The target is thioredoxin-dependent peroxiredoxin from an unclassified Methanocella.

Target sequence: MYRMGSRPQVGEKAPGFILRDCLGEDIGLSEYKGKRNVILAFYRGQSDKYSMEWLSQLRDDYIAFRGMDTEVLAVGPDNIENTLNIGGRYDIPFKLLCDPGLEVVRQYGVYDDIMDNAMTSAFLIDMEGIIRYMYVGKVPQDVPSNVELIKHLRDVISE

Starting nanobody, numbered sequentially rather than by an antibody scheme: QVQLVESGGGLVQPGGRLRLSCAASGFEFKFYEMQWYRQSPGTERELVAAISVRGGITDYGDSVKGRFTISRDNAKTTVYLEMNSLKPEDTATYYCSAFDPTENYWGRGTQVTVSS

The predicted pose of the binder on its target:
């Protein structure tokens, strides 16, 4: 039994979660506190070409994100096996987390009930676990640019 | 004007130690990942070490892992390379680099020679 959470806002604490990654390891959001900023990206799965383009876009600047003490956690609806195939096919260097029940998607208030899937969305979470930036796409191809993500990361570094 | 000025190179015997420094000016140092590269004659320039903007992530080349330590002091706008257990194959010119997604900066290098 799951309830759709209210969408958290900029300045609020990011809801905690633990999900399995595509290697079967449990990944908790709290493990990044004090260590990494987190770009939390909700994507729609392997059959959505815009999601695959977006993961590739994030991949292309992953070295820059890492250099800013920032990890990328990408959450999708596929099972572990299919998520591992995404990682291999698109050479994804960051963590791909499996949310096949759409539990964390609902917890973040980014569930699309018409499509029964995530609204493509990104949350920038600082090292204190506070949401510093949020982007919720209106359509599957509506994603934040890496330039915009880096701009907000620079704001976090400045404070 | 951007400047990266390496210092601390020199001649040292095998098994010795050196500390390289790279003093940075003319840009907002805190936004840049800092890197050390080296190049010996007849080889390509290779990454030695890298350190993220807050120092939480460090990376090392396989040949120096466990012997070299990168660190940074953002208040002094300086990056360091502690070099222990030096070997003749560490002989090279060492370059400091500053990386940002839009621009890179390079120092002019400092010579390290490991020889009896």
């Amino acid at each position: 039994m799951y309830r759709m959470g209210s969408r958290p806002q900029v300045g609020e604490k990011a809801p905690g979660f633990i999900l399995r990654d595509c290697l079967g390891e449990d990944i908790g959001l709290s493990e990044y506190k004090g260590k990494r900023n987190v770009i939390l990206a909700f994507y729609r799965g392997q059959s959505d070409k815009y999601s695959m383009e977006w993961l590739s876009q994030l991949r292309d600047d992953y070295i820059a994100f890492r250099g800013m003490d920032t990890e990328v956690l990408a959450v999708g609806p596929d099972n572990i096996e299919n998520t591992l195939n995404i990682g291999g096919r698109y050479d994804i260097p960051f963590k791909l987390l499996c949310d096949p029940g759409l539990e964390v998607v609902r917890q973040y208030g980014v569930y699309d009930d018409i499509m029964d899937n995530a609204m493509t969305s990104a949350f920038l979470i600082d090292m204190e676990g506070i949401i510093r930036y949020m982007y919720v796409g209106k359509v599957p191809q509506d994603v934040p640019s890496n330039v915009e993500l880096i701009k907000h990361l620079r704001d976090v570094i400045s404070e | 004007q951007v400047q990266l000025v390496e210092s601390g190179g020199g001649l040292v015997q095998p098994g010795g130690r050196l500390r390289l420094s790279c003093a940075a000016s003319g840009f907002e140092f805190k936004f840049y990942e800092m890197q050390w590269y080296r190049q010996s004659p007849g080889t390509e320039r290779e990454l030695v070490a890298a350190i993220s903007v807050r120092g939480g992530i460090t990376d090392y080349g396989d040949s120096v892992k466990g012997r070299f330590t990168i660190s940074r002091d953002n208040a002094k706008t300086t990056v360091y390379l502690e070099m222990n257990s030096l070997k003749p194959e560490d002989t090279a010119t060492y370059y400091c680099s500053a990386f940002d997604p839009t621009e890179n900066y390079w120092g002019r290098g400092t010579q390290v020679t490991v020889s009896s």

All structures here are computer models, and every effect on binding is predicted from them, not measured.

## Mutant 1: Lys30→Ile/Gly56→Phe

In the nanobody, Lys30 of CDR1 grazes target Ile157 and Ser158, while the backbone of Gly56 in CDR2 hydrogen-bonds to target Asp69. The mutant is predicted to bind more tightly and becomes the parent, the design on which further changes are made.

Phe56 keeps the backbone bond and lays its ring against target Lys35, Asp69 and Met127. Ile30 stays peripheral, though neighboring Phe31 gains contact with target Ser158. The ring probably helps by covering surface that glycine cannot reach, but the two changes are not tested separately.

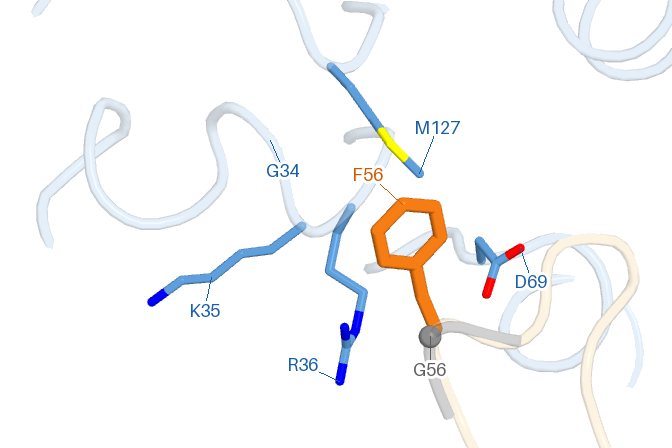
Gly56→Phe near target Lys35, Asp69 and Met127, with the old residue gray, the new one orange and the target blue. These views use one predicted model apiece and draw its polar contacts as dashes; the text goes by what most predictions agree on, which may be fewer bonds.

## Mutant 2: Phe31→Arg/Ser52→Thr

Phe31 rests on target Arg154, Ile157 and Ser158. Ser52, in CDR2, sits against target Gly67 and hydrogen-bonds to Asp69. Predicted affinity falls sharply, and the parent stays.

The mutant has no reliable modelled placement, so its contacts cannot be read. Arginine may be repelled by target Arg154, or threonine's extra methyl may crowd a snug site.

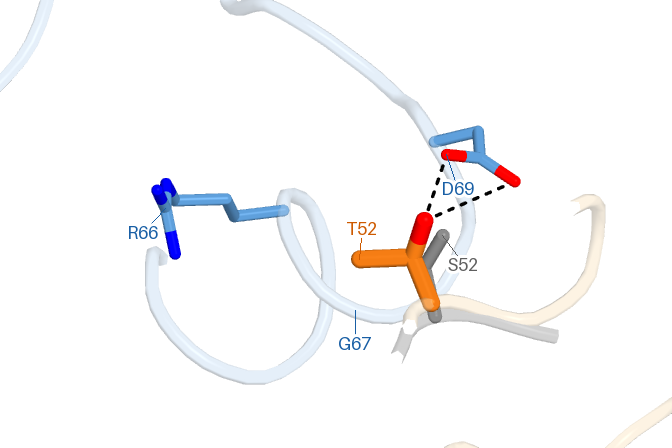
Ser52→Thr beside target Arg66, Gly67 and Asp69.

## Mutant 3: Arg54→Lys/Gly55→Tyr/Phe99→Leu

In CDR2, Arg54 bonds through its backbone to target Asp69, which Gly55 just brushes. Phe99, in CDR3, leans on target Ala64. The calculation strongly disfavors this combination, and it is dropped.

No dependable complex emerges. Tyrosine could strain a loop that relies on glycine's flexibility, and leucine may cover the target helix less well than a ring.

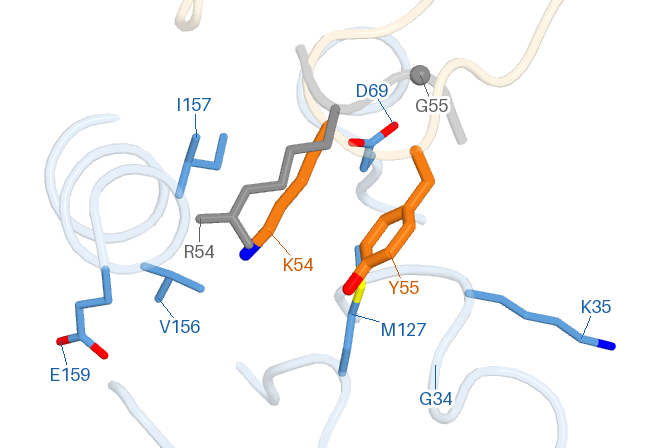
Arg54→Lys/Gly55→Tyr with target Lys35, Asp69, Met127 and Ile157.

## Mutant 4: Ser52→Asn/Asp100→Tyr

Ser52 contacts target Gly67 and Asp69, and Asp100 in CDR3 forms a salt bridge with target Arg154. This pair of changes is predicted to impair binding severely and is not kept.

The nanobody's position becomes uncertain. Tyrosine cannot form the salt bridge, and asparagine may be too long to reproduce serine's hydrogen bond.

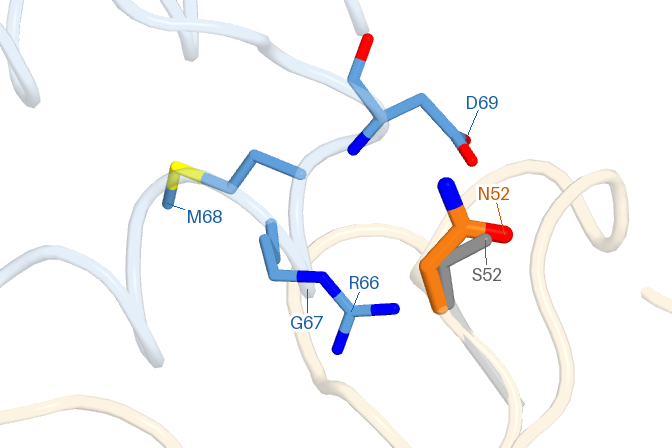
Ser52→Asn laid onto the parent's pose, near target Arg66, Gly67, Met68 and Asp69.

## Mutant 5: Asp59→Tyr

Asp59, at the end of CDR2, makes a salt bridge with target Arg66. With tyrosine there, the nanobody is predicted to bind far more weakly, so aspartate remains.

This change alone is enough to leave the model without a clear binding arrangement. The charge pair may anchor the loop, although the bulk of tyrosine could also be responsible.

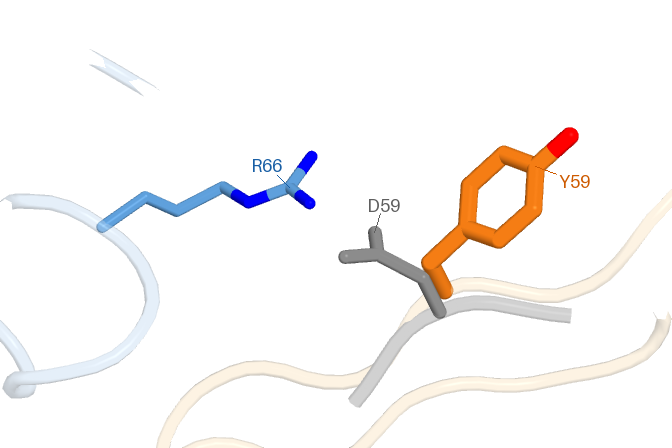
Asp59→Tyr next to target Arg66.

## Mutant 6: Val53→Pro/Arg54→Tyr/Gly55→Arg

Val53 nestles against target Met68 and Ile157, and its backbone hydrogen-bonds to that of target Gly67. Arg54 and Gly55 meet target Asp69, by a backbone bond and a light touch respectively. The triple change is predicted to be very harmful and is discarded.

There is no trustworthy pose to inspect. Proline lacks an amide hydrogen and restricts the backbone, so it could disrupt a loop that binds through its main chain. Losing Gly55 may add strain.

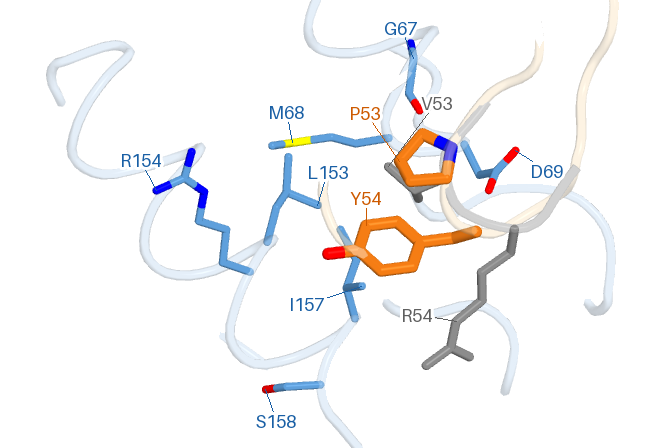
Val53→Pro/Arg54→Tyr laid onto the parent's pose, with target Gly67, Met68, Asp69 and Ile157.

## Mutant 7: Gly55→Tyr/Phe56→Tyr

Gly55 lies just within reach of target Asp69, while Phe56 covers target Lys35, Asp69 and Met127. Predicted affinity drops steeply, leaving the parent in place.

The modelled placement is again unreliable. All three mutants that replace Gly55 fare badly, suggesting that the loop needs its small size or flexibility. Each carries other changes, however, and here the new hydroxyl at position 56 could contribute.

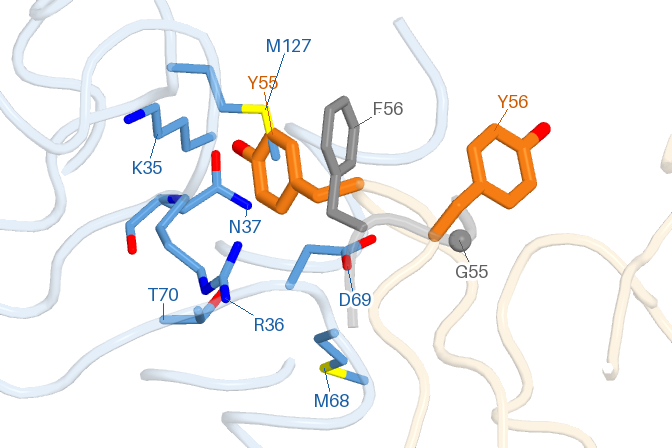
Gly55→Tyr/Phe56→Tyr laid onto the parent's pose, near target Lys35, Arg36, Asp69 and Met127.

## Mutant 8: Arg54→Lys

In the parent, the only steady contact of Arg54 is its backbone bond to target Asp69. Lysine is predicted to improve binding, and this mutant becomes the parent.

Lys54 retains that bond, lies along target Ile157 and hydrogen-bonds to the Ile157 backbone. Its slimmer tip probably fits better at the end of this helix, where exposed carbonyls suit a positive group. Mutant 3 contained the same change, so its loss likely came from the accompanying ones.

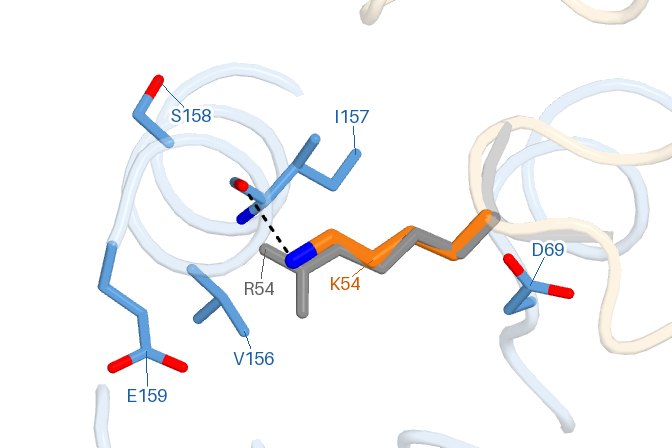
Arg54→Lys with target Asp69 and the stretch from Val156 to Glu159.

## Mutant 9: Ile30→Phe

Ile30 makes only glancing contact with target Ile157. The calculation heavily disfavors phenylalanine, and isoleucine is retained.

Phe30 touches the same target residue just as lightly, and nanobody Ile57 gains contact with target Asp69. These contacts do not explain the loss.

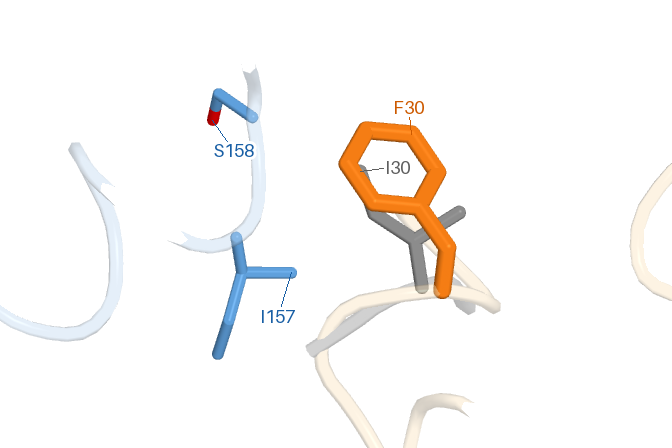
Ile30→Phe beside target Ile157 and Ser158.

## Mutant 10: Pro101→Ala/Glu103→Asp/Asn104→His

All three positions are in CDR3. Pro101 sits against target Ala64 and Ile150, whereas Glu103 and Asn104 have no lasting target contact. Predicted affinity rises, and all three changes pass into the new parent.

Ala101 only skims target Asp61, Ala64 and Ile150, and Asp103 and His104 find no steady partner. The contacts offer no clear reason for the gain. The loop may settle more comfortably, but no single change can take the credit.

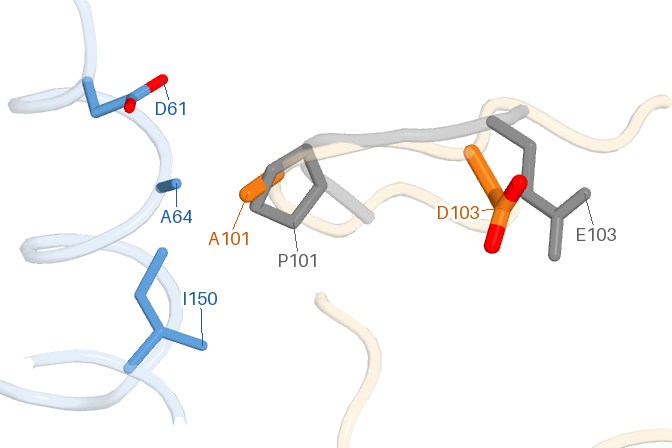
Pro101→Ala/Glu103→Asp with target Asp61, Ala64 and Ile150.

## Mutant 11: Lys54→Gln/Phe56→Lys

Lys54 holds target Ile157 by packing and a hydrogen bond, and Phe56 lies over target Lys35, Asp69 and Met127. The mutant is predicted to bind more weakly and is set aside.

Both backbone bonds to target Asp69 survive, but Gln54 loses target Ile157. Lys56 still touches target Asp69 and Met127, trading the Lys35 contact for a hydrogen bond to the backbone of target Gly34. That bond apparently does not repay what is lost.

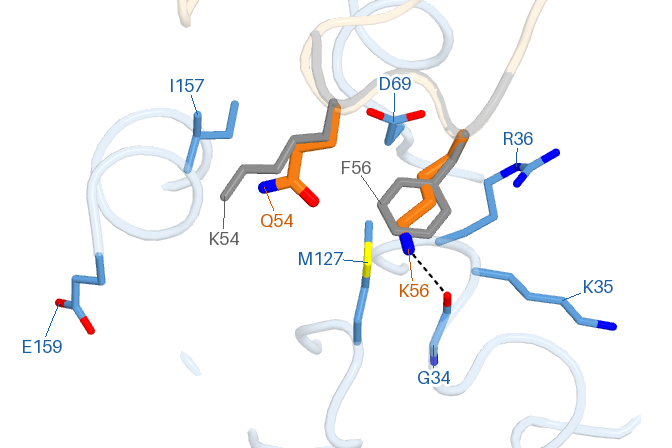
Lys54→Gln/Phe56→Lys among target Gly34, Lys35, Asp69, Met127 and Ile157.

## Mutant 12: Ile30→Phe

This change returns in the parent with the altered CDR3, where Ile30 still grazes target Ile157. It is predicted to be harmful, though less so than before, and is not adopted.

The ring again gains no real purchase on the target, and the contacts leave the penalty unexplained.

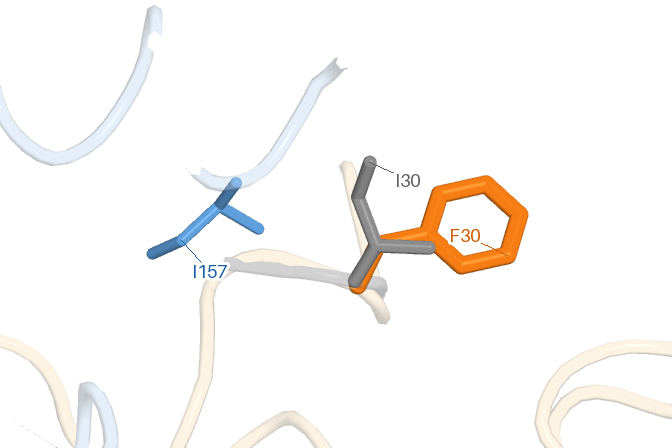
Ile30→Phe next to target Ile157.

## Mutant 13: Phe31→Tyr

In the current parent, Phe31 presses against target Arg154 and Ile157. Adding a hydroxyl is predicted to impair binding, so phenylalanine stays.

Tyr31 keeps both contacts and also reaches target Ser158. Touching more residues need not help: the hydroxyl may shed water without gaining a hydrogen bond in return.

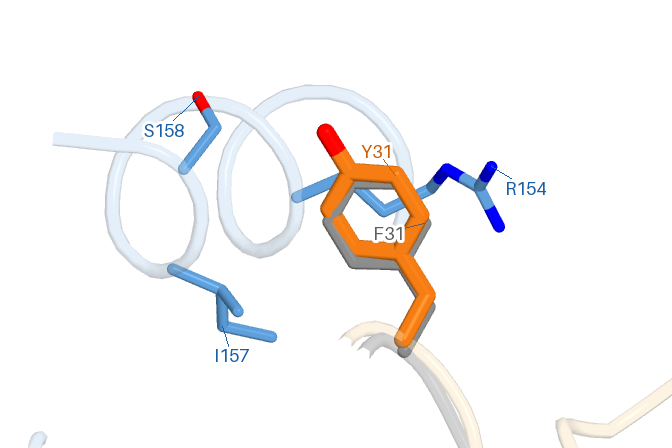
Phe31→Tyr against target Arg154, Ile157 and Ser158.

## Mutant 14: Val53→Ile

Val53 bonds backbone to backbone with target Gly67 and fits against target Met68 and Ile157. Predicted affinity falls a long way with isoleucine, and the parent is unchanged.

Ile53 preserves those contacts, but neighboring Lys54 loses both its packing and its hydrogen bond with target Ile157. The site seems already full, so that one extra carbon displaces a neighbor.

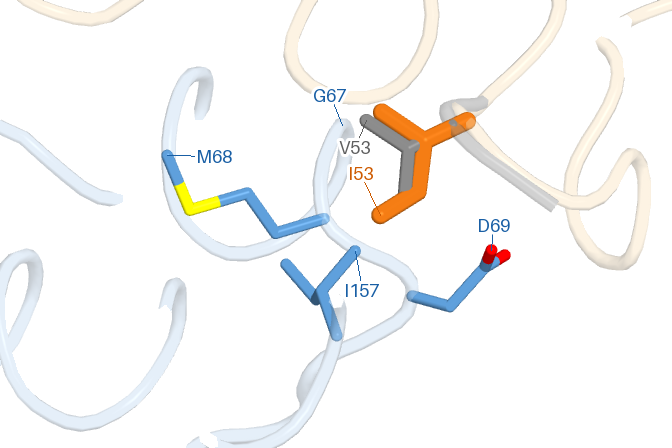
Val53→Ile with target Gly67, Met68, Asp69 and Ile157.

## Mutant 15: Asp100→Asn/His104→Arg

Asp100 pairs with target Arg154, while His104 has no steady partner on the target. Together the changes are predicted to be harmless but no real help, so the parent is kept.

Asn100 loses the salt bridge, and Phe99 leaves target Ala64. Meanwhile nanobody Glu28 takes over the pairing with target Arg154, and the Phe56 backbone bonds to target Arg36. These gains plausibly offset the losses. Asp100 thus looks replaceable, which points to Asn52 or the bulk of Tyr100 as the trouble in mutant 4.

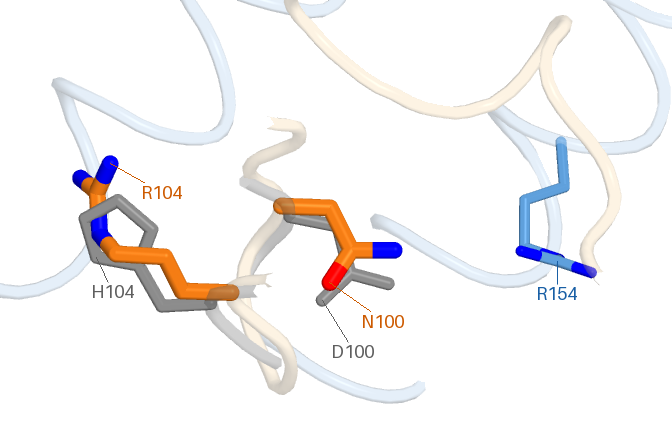
Asp100→Asn/His104→Arg with target Arg154.

## Mutant 16: Lys54→Ile

Lys54 links target Asp69, through its backbone, with target Ile157, through its side chain. Isoleucine is strongly disfavored by the calculation and is rejected.

The model cannot place this mutant with any certainty. Isoleucine lacks lysine's reach and amino group, and its branching close to the backbone may distort the loop. That would fit the milder loss in the mutant carrying glutamine here.

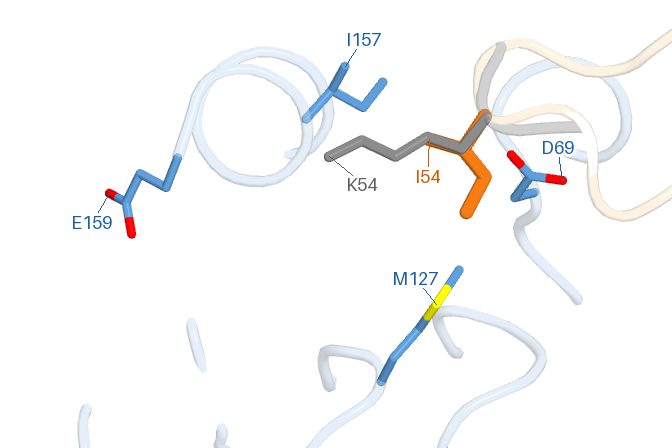
Lys54→Ile laid onto the parent's pose, near target Asp69, Met127, Ile157 and Glu159.

## Mutant 17: Ser52→Thr/Asp59→His

Ser52 touches target Gly67 and bonds to Asp69, and Asp59 pairs with target Arg66. The mutant is predicted to bind much more weakly, and neither change is kept.

No well-defined complex results. Histidine cannot supply the negative charge, and threonine may again crowd position 52. Every mutant that alters either position fares badly, although Ser52 is never changed alone.

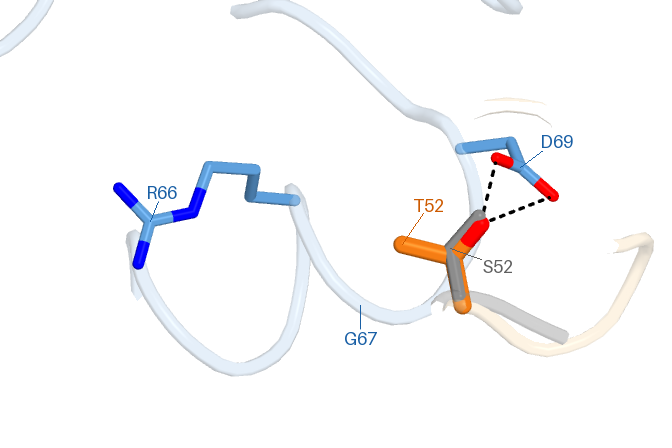
Ser52→Thr near target Arg66, Gly67 and Asp69.

## The final design

The best design is mutant 10, which carries Lys30→Ile/Arg54→Lys/Gly56→Phe/Pro101→Ala/Glu103→Asp/Asn104→His. It is predicted to bind far more tightly than the starting nanobody, and its interface is modelled with confidence.

Final sequence: QVQLVESGGGLVQPGGRLRLSCAASGFEFIFYEMQWYRQSPGTERELVAAISVKGFITDYGDSVKGRFTISRDNAKTTVYLEMNSLKPEDTATYYCSAFDATDHYWGRGTQVTVSS

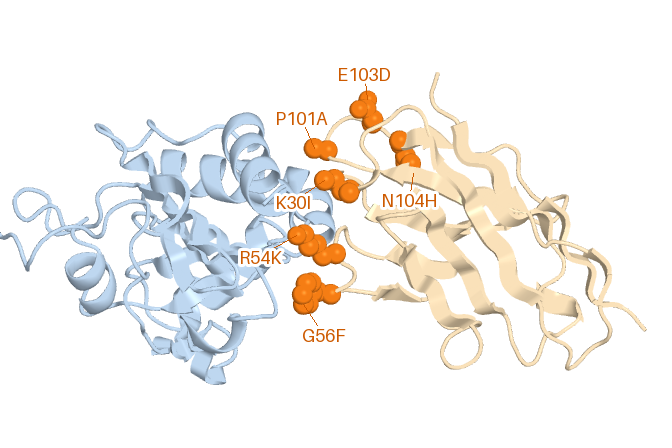
The final complex, with the target pale blue, the nanobody pale orange and the side chains that differ from the start as orange spheres.

## What this target wants

The predictions favor an interface carried by CDR2, fitted closely along target Arg66 to Asp69. They prefer a small hydrogen-bonding serine at nanobody position 52, valine rather than the larger isoleucine at 53, and a lysine at 54 that reaches the backbone of target Ile157. Aspartate at 59 supplies the charge opposite target Arg66, with nanobody Glu33 and Ile57 packing nearby. Glycine at 55 and phenylalanine at 56 also appear preferred, though the evidence for these, as for Ser52, comes from combined changes.

Outside CDR2, the calculation favors a plain phenyl ring at 31 against target Arg154 and Ile157. Phe99 covers target Ile63 and Ala64, and target Arg154 takes an acidic partner, for which either Asp100 or Glu28 seems to serve. Nanobody positions 101, 103 and 104 leave room for variation.

The predictions argue against extra bulk at 52, 53 or 55, isoleucine at 54, phenylalanine at 30, a more polar side chain at 31, and a ring in place of the acid at 59.